Client: The target is a KTSC domain containing protein from Pachyviridae: MNKIEWIPVNSSQIKGIGHDGDLTLYIKFKRKDTVYSYWPIENIQFIEFKDAESIGSYFHQNLKMNKTLVITNESKKNT

The starting antibody Fv, numbered sequentially along each chain, is: VH: QVQLQQSGPGLVKPSGTLSLTCAVSGASVSDLKYVSWVRQSPGRGLEWIGGIHYSGITFYSPSLKSRVTMSVDQPKNQFSLHLTSVTAADTAVYYCARMGGRRDYWGQGTLVTVSS VL: DIQLTQSPSSLSVSVGDRVTITCRASQAISNLFAWYQQKPGKAPKLLLYAVSTLYSGVPSRFSGSGSGTDFTLTISSLQPEDFATYYCQHFGPETFFGGGTKVEIK

Modelled complex:
Amino acid sequence: MNKIEWIPVNSSQIKGIGHDGDLTLYIKFKRKDTVYSYWPIENIQFIEFKDAESIGSYFHQNLKMNKTLVITNESKKNT
Amino acid sequence: QVQLQQSGPGLVKPSGTLSLTCAVSGASVSDLKYVSWVRQSPGRGLEWIGGIHYSGITFYSPSLKSRVTMSVDQPKNQFSLHLTSVTAADTAVYYCARMGGRRDYWGQGTLVTVSS
Amino acid sequence: DIQLTQSPSSLSVSVGDRVTITCRASQAISNLFAWYQQKPGKAPKLLLYAVSTLYSGVPSRFSGSGSGTDFTLTISSLQPEDFATYYCQHFGPETFFGGGTKVEIK
């Protein structure tokens, strides 16, 4: 399991973002440090997200309600 | 190092259920993220059957959706395929596969024959 | 629903020939696009992913290009081990394969 390089971002909701170098985007939210994964996300789209003028707007427009993605709460595990 | 080892019967009677298992070694199912099942009828091309995310979310080919189910067992580190109401048209080599980029892994393939 | 149409369905070629195989999508697709090689009795083997990125261990005579609806696999100088069937693929939660292109010895 590769360690995620977290990139801090300027957003009211999002604390940081990271990509595993394959197809999984990770977002850490400020509320309770909850981590979600978004799959499949190509590295080029991660770069677009990282460099967006507004991280919050990019998230809402491209990721939050994107039905082509599998979104998983990584802070909650099956026990 | 990562291996997908398939198991399951190679002969299924018409109207029965085809059941296959894909056991993962060298990685966890959560590390693989998404595993697909792909089949190939004799002398024909590759047909995607469906895929399952380790969270349990599934996607199925529209042509097979009514007859196919897939599951993941994280404790056993394996994926399963079930195809119901089989006919001779379902005779094929079945593969489990992790696709999508720099890590591409395929099971060894299982020939399943539908015959009485 | 995305359909991938490969052209040609088969080729008769000689060692050393330049081989070009095309794949056309029924609508614009992302760059989650791959080419596979398959030999009889074997599982498919990934050649290229993300349109043009060589998979580990794949010789540089294989190259890929394209975007949107039109994608191409090129073998710059065919080798004896390259006689096989080639498939294009768009990967995602729903995945689609082309119909295949059989590359045969002339």

Consultant: All structures and outcomes here come from computed predictions, not from measured affinities.

Client: Heavy Tyr34, in CDR-H1, rests against target Trp39. Would Tyr34→Thr bind any differently from the starting design?

Consultant: Yes, more weakly, by prediction. Threonine still reaches Trp39, but heavy His53 loses its contact with that residue. A small side chain probably covers the broad indole ring less well.

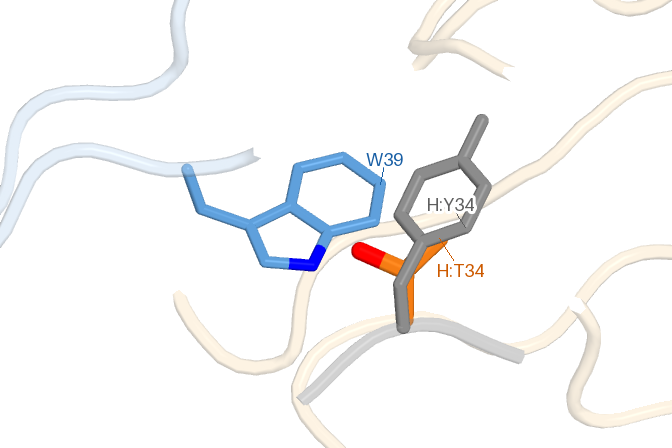
Heavy Tyr34→Thr beside Trp39, with the old side chain gray, the new one orange and target residues blue. Here and below, any dashes link polar atoms that lie close in one sampled model; the description keeps to bonds found in a majority of the models.

Client: In CDR-H2, heavy His53 touches target Trp39 and Val70, Tyr54 hydrogen-bonds to Glu74, and Phe59 meets Val70. What does His53→Tyr + Tyr54→Asn + Phe59→Met do to complex formation?

Consultant: It is predicted to disfavour it. Tyr53 keeps only Trp39, while Asn54 and Met59 make no lasting contact. Light Pro93 picks up target Thr68 and Val70, apparently too little compensation, though no single mutation can be blamed.

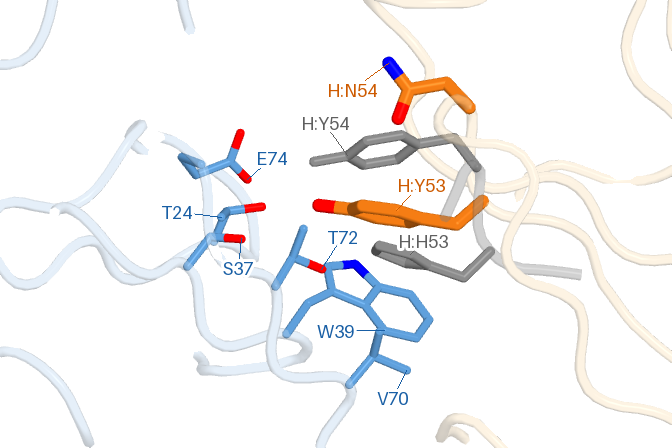
Heavy His53→Tyr + Tyr54→Asn near target Trp39, Val70 and Glu74.

Client: Heavy Arg102 hydrogen-bonds to target Gly21's backbone, heavy Arg103 forms a salt bridge with Asp22, and light Leu32 lies against Pro40 and Glu42. Does heavy Arg102→Tyr + heavy Arg103→Lys + light Leu32→Tyr strengthen binding?

Consultant: No, predicted binding weakens. Tyr102 keeps the backbone bond, and Tyr32 adds hydrogen bonds to Gln45 and the Pro40 and Glu42 backbones. Lys103 touches Asp22 without a salt bridge, a loss that may outweigh those gains.

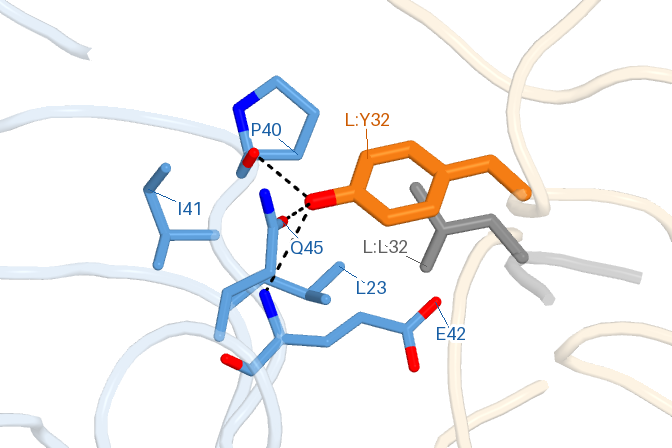
Light Leu32→Tyr near target Pro40, Glu42 and Gln45.

Client: Does light Leu32→Asn alone, at that CDR-L1 contact with target Pro40 and Glu42, damage binding?

Consultant: It does; modelled binding suffers. Asparagine only grazes both residues, and small gains elsewhere don't make up for it. Proline's nonpolar ring probably suits leucine better than a polar amide.

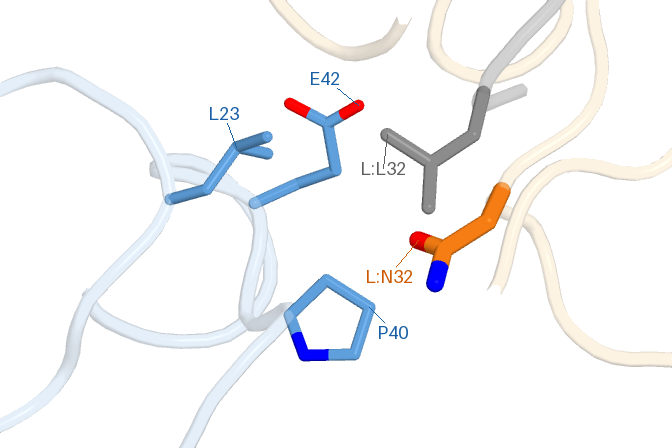
Light Leu32→Asn beside target Leu23, Pro40 and Glu42.

Client: Heavy Tyr34 sits on target Trp39, which light Gly92 just brushes, and light Asn31 skims Glu42. Is heavy Tyr34→Arg + light Asn31→Asp + light Gly92→Pro beneficial?

Consultant: No, it is predicted to be severely detrimental, with no reliable bound arrangement. Losing the aromatic ring, putting an acid near Glu42 and stiffening CDR-L3 could each contribute.

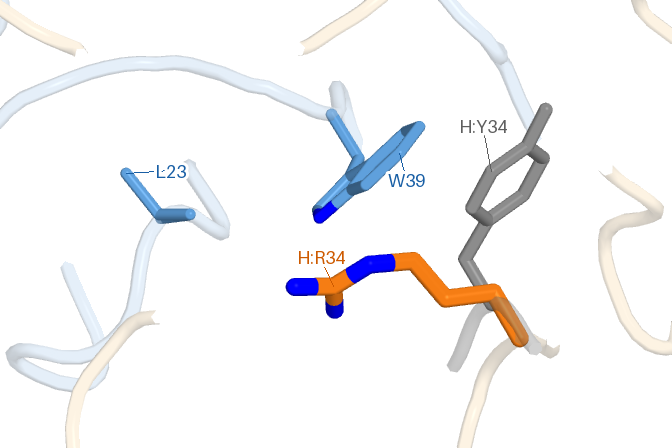
Heavy Tyr34→Arg near target Leu23 and Trp39.

Client: How does heavy His53→Tyr look on its own, where histidine touches target Trp39 and Val70?

Consultant: Promising: predicted binding improves, making this the best design so far. Tyrosine keeps both contacts, and its larger ring plausibly fits this hydrophobic patch better. Light Ala50 gains target Glu42, while heavy Tyr54 lets go of Glu74. The earlier CDR-H2 setback therefore probably came from the accompanying mutations.

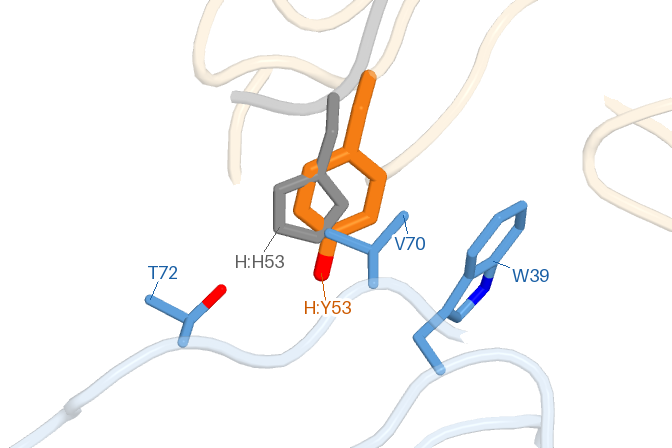
Heavy His53→Tyr beside target Trp39, Val70 and Thr72.

Client: With Tyr53 kept, would heavy Asp31→Tyr, at a CDR-H1 position with no stable target contact, change binding?

Consultant: No, predicted binding is essentially the same, so Asp31 stays. Tyrosine finds no partner either, and a larger ring presumably offers little without a surface to meet.

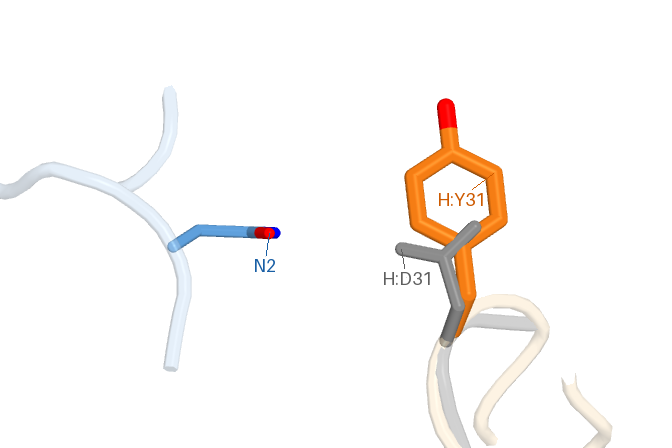
Heavy Asp31→Tyr with target Asn2.

Client: Heavy Tyr54 now hydrogen-bonds to target Lys77. What do you expect from Tyr54→Arg?

Consultant: Complex formation is predicted to be favoured, and this becomes the best design so far. Arg54 forms a salt bridge with target Glu74. Heavy Lys33 also gains a salt bridge with Asp20 and hydrogen bonds to Thr24 and the Asp22 backbone, although light Ala50 loses Glu42. A long, positive side chain seems well matched to this acidic spot.

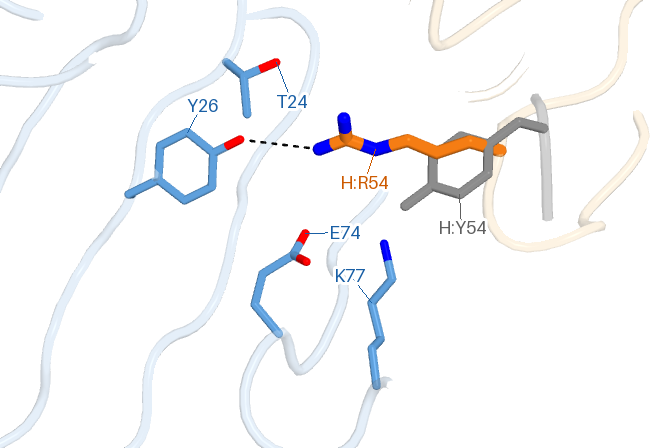
Heavy Tyr54→Arg near target Glu74 and Lys77.

Client: Heavy Tyr53 covers target Trp39 and Val70, Arg54 pairs with Glu74, and Arg103 with Asp22. Does Tyr53→His + Arg54→Ala + Arg103→Leu bind more strongly than the best design so far?

Consultant: No, computed binding weakens. His53 holds both contacts, but Ala54 reaches nothing and Leu103 scarcely meets Asp22. Heavy Lys33 also loses its new bonds. Removing positive partners from the target's acids is a likely cause, though the mutations can't be separated.

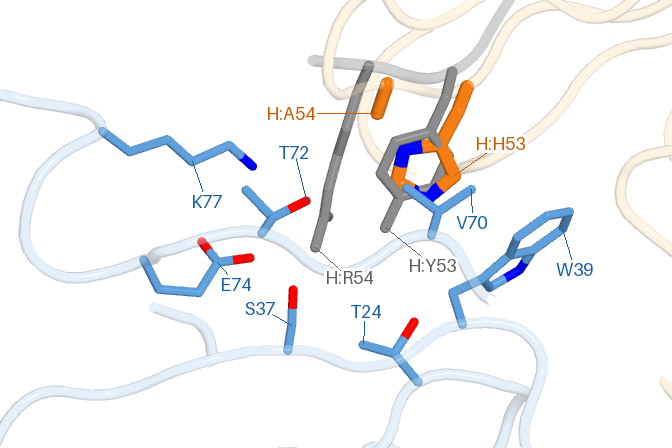
Heavy Tyr53→His + Arg54→Ala near target Trp39, Val70 and Glu74.

Client: Light Leu32 currently nestles against target Leu23, Pro40 and Glu42. Does Leu32→Ala harm binding?

Consultant: It does; binding is predicted to suffer. Alanine retains only a faint touch on Glu42, though light Ala50, Phe91 and Pro93 add contacts. Together with the asparagine result, this suggests the position needs nonpolar bulk.

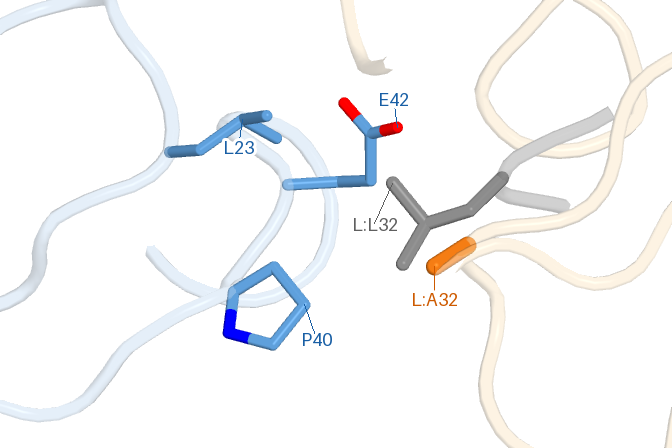
Light Leu32→Ala beside target Leu23, Pro40 and Glu42.

Client: Heavy Met99, in CDR-H3, has no persistent target contact. Can Met99→Glu be regarded as beneficial?

Consultant: No, it is highly detrimental in the prediction. Glutamate makes no contact either, and light Pro93 loses target Trp39. The contacts don't explain so large a drop; perhaps methionine supports the loop, or the charge is unwelcome facing an acidic site.

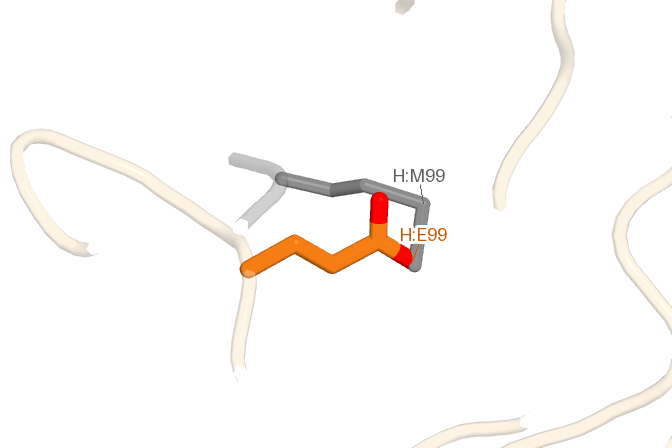
Heavy Met99→Glu, with no target residue close enough to draw.

Client: Nearby heavy Gly101 also lacks a lasting contact. How does Gly101→Ser look?

Consultant: Unremarkable, with predicted binding about unchanged, so glycine stays. Serine reaches target Leu23, but a small polar group probably gains little against a hydrocarbon side chain.

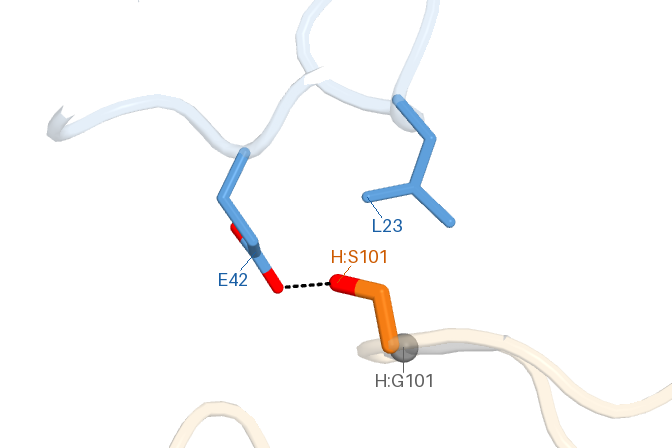
Heavy Gly101→Ser near target Leu23 and Glu42.

Client: Heavy Ile57, in CDR-H2, only grazes target Val70. Would Ile57→Arg bind differently from the best design so far?

Consultant: Yes, far more weakly by prediction, and the complex can't be modelled with confidence. Arginine may be too long and charged for the edge of this hydrophobic patch. Positive charge seems to help where an acid can receive it.

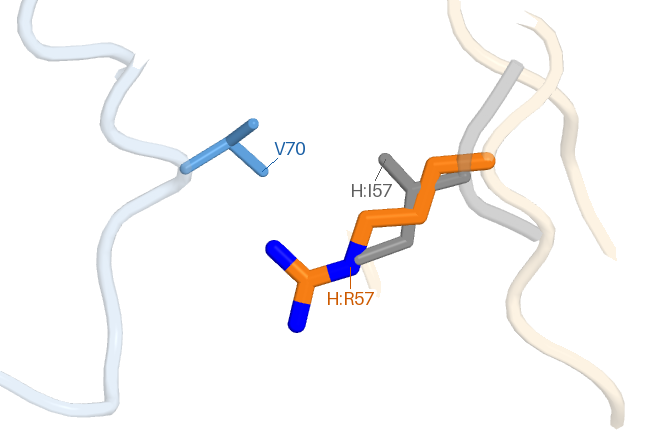
Heavy Ile57→Arg laid onto the earlier design's pose, beside target Val70.

Client: Heavy Tyr34 contacts target Trp39, Gly100 skims Asp22 and Leu23, and Arg103 pairs with Asp22. What is the outlook for Tyr34→His + Gly100→Val + Arg103→Ile?

Consultant: Complex formation is predicted to be strongly disfavoured, leaving no trustworthy structure to inspect. The ring at Trp39 shrinks, valine may crowd CDR-H3, and isoleucine cannot form a salt bridge. Any of these could matter.

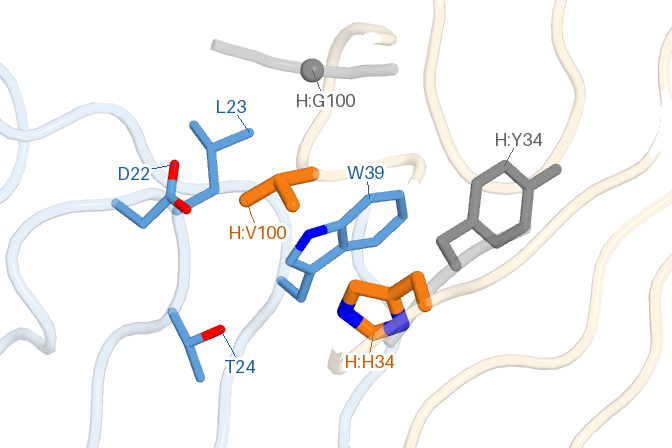
Heavy Tyr34→His + Gly100→Val near target Asp22, Leu23 and Trp39.

Client: Heavy Tyr34 meets target Trp39, light Leu32 meets Leu23, Pro40 and Glu42, and light Gly92 brushes Trp39 and Pro40. Does heavy Tyr34→Thr + light Leu32→Asn + light Gly92→Glu give stronger binding?

Consultant: No, predicted binding weakens sharply, and the antibody's placement becomes uncertain. The first two mutations were each unfavourable alone, and glutamate may add an unwanted charge beside nonpolar residues.

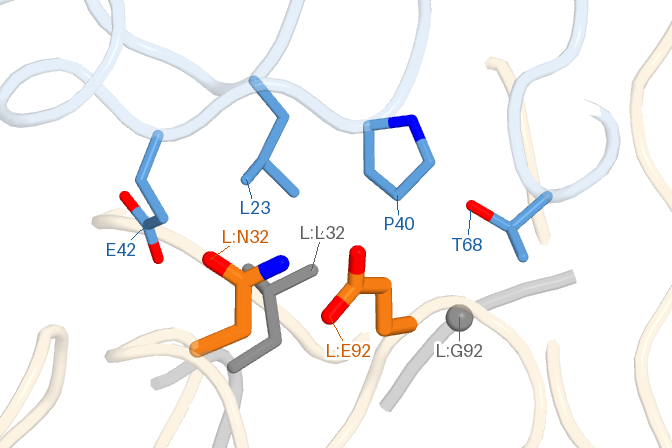
Light Leu32→Asn + Gly92→Glu near target Leu23, Pro40 and Glu42.

Client: Heavy Ser55 and light Ser30 have no steady partners, and light Asn31 lightly touches target Glu42 and Ile44. Does heavy Ser55→Val + light Ser30→Gly + light Asn31→Phe damage binding?

Consultant: It doesn't; predicted binding improves, and all three join the best design so far. Phe31 spreads across target Glu42 and the helical Ile44, Gln45 and Glu48, while Val55 and Gly30 stay out of contact. Light Ala50 and Phe91 gain contacts, and heavy Lys33 and light Leu32 each lose one. The ring's coverage of the helix is a plausible explanation, but no design isolates it.

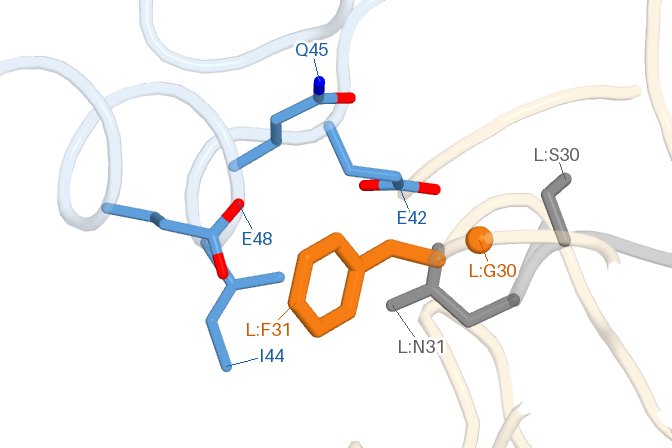
Light Asn31→Phe + Ser30→Gly near target Glu42, Ile44, Gln45 and Glu48.

Client: Heavy Tyr34 lies on target Trp39, light Phe91 on Leu23, Trp39 and Pro40, and light Gly92 just reaches Pro40. Is heavy Tyr34→Arg + light Phe91→Val + light Gly92→Val beneficial?

Consultant: No, it is predicted to be very detrimental, with no dependable binding geometry. Two aromatic partners of Trp39 disappear together, probably undoing the hydrophobic centre, and valine may not fit where glycine sat.

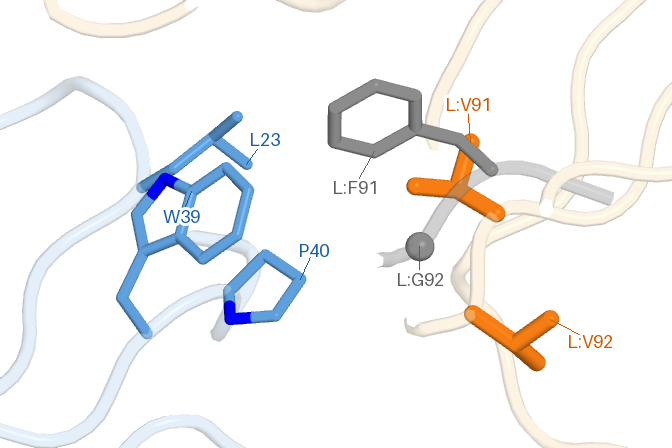
Light Phe91→Val + Gly92→Val laid onto the earlier design's pose, near target Leu23, Trp39 and Pro40.

Client: Heavy Arg54 forms the salt bridge with target Glu74. How does Arg54→His look?

Consultant: Poor; modelled binding deteriorates, so arginine stays. Histidine makes no stable contact, probably because it is shorter and mostly uncharged.

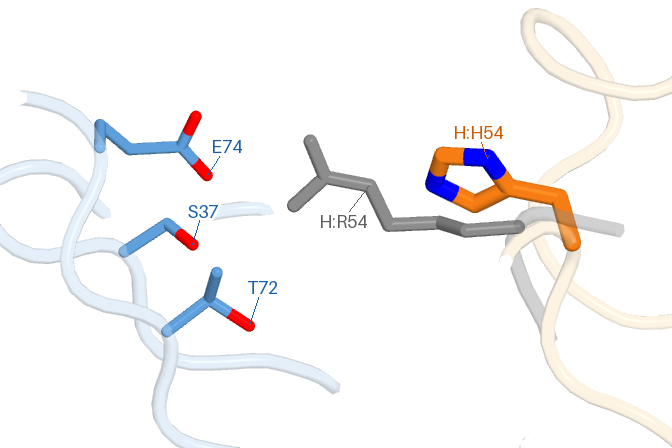
Heavy Arg54→His near target Ser37, Thr72 and Glu74.

Client: Which design is best overall?

Consultant: The one with heavy His53→Tyr + Tyr54→Arg + Ser55→Val and light Ser30→Gly + Asn31→Phe. It is predicted to bind far better than the start, with a confidently modelled interface.

Its sequence is: VH: QVQLQQSGPGLVKPSGTLSLTCAVSGASVSDLKYVSWVRQSPGRGLEWIGGIYRVGITFYSPSLKSRVTMSVDQPKNQFSLHLTSVTAADTAVYYCARMGGRRDYWGQGTLVTVSS VL: DIQLTQSPSSLSVSVGDRVTITCRASQAIGFLFAWYQQKPGKAPKLLLYAVSTLYSGVPSRFSGSGSGTDFTLTISSLQPEDFATYYCQHFGPETFFGGGTKVEIK

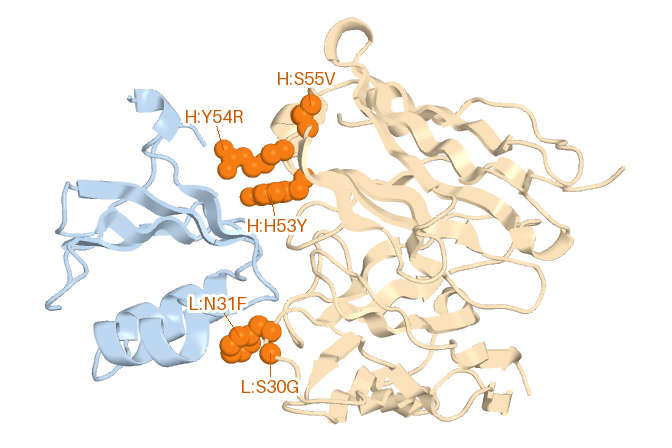
The whole final complex, with the target pale blue, the binder pale orange and side chains that differ from the start as orange spheres.

Client: What does this target want from a binder?

Consultant: The predictions favour an aromatic, nonpolar centre. Heavy Tyr34 and Tyr53, with light Phe91 and Pro93, surround target Trp39. Heavy Tyr53 and Phe59 cover Val70, and light Leu32 supplies bulk against Pro40 and Glu42. Light Phe31 extends the interface onto the helix, though its benefit is seen only alongside other mutations.

Around that centre, they favour long, positive side chains facing the target's acids: heavy Lys33 at Asp20, Arg98 and Arg103 at Asp22, and Arg54 at Glu74. Heavy Arg102 adds a hydrogen bond to Gly21's backbone.

They argue against shrinking heavy Tyr34 or light Leu32, giving up the salt bridges, and placing arginine at heavy 57 or glutamate at heavy 99. Replacing heavy Gly100 or light Gly92 also looks risky, although those changes appear only in combinations.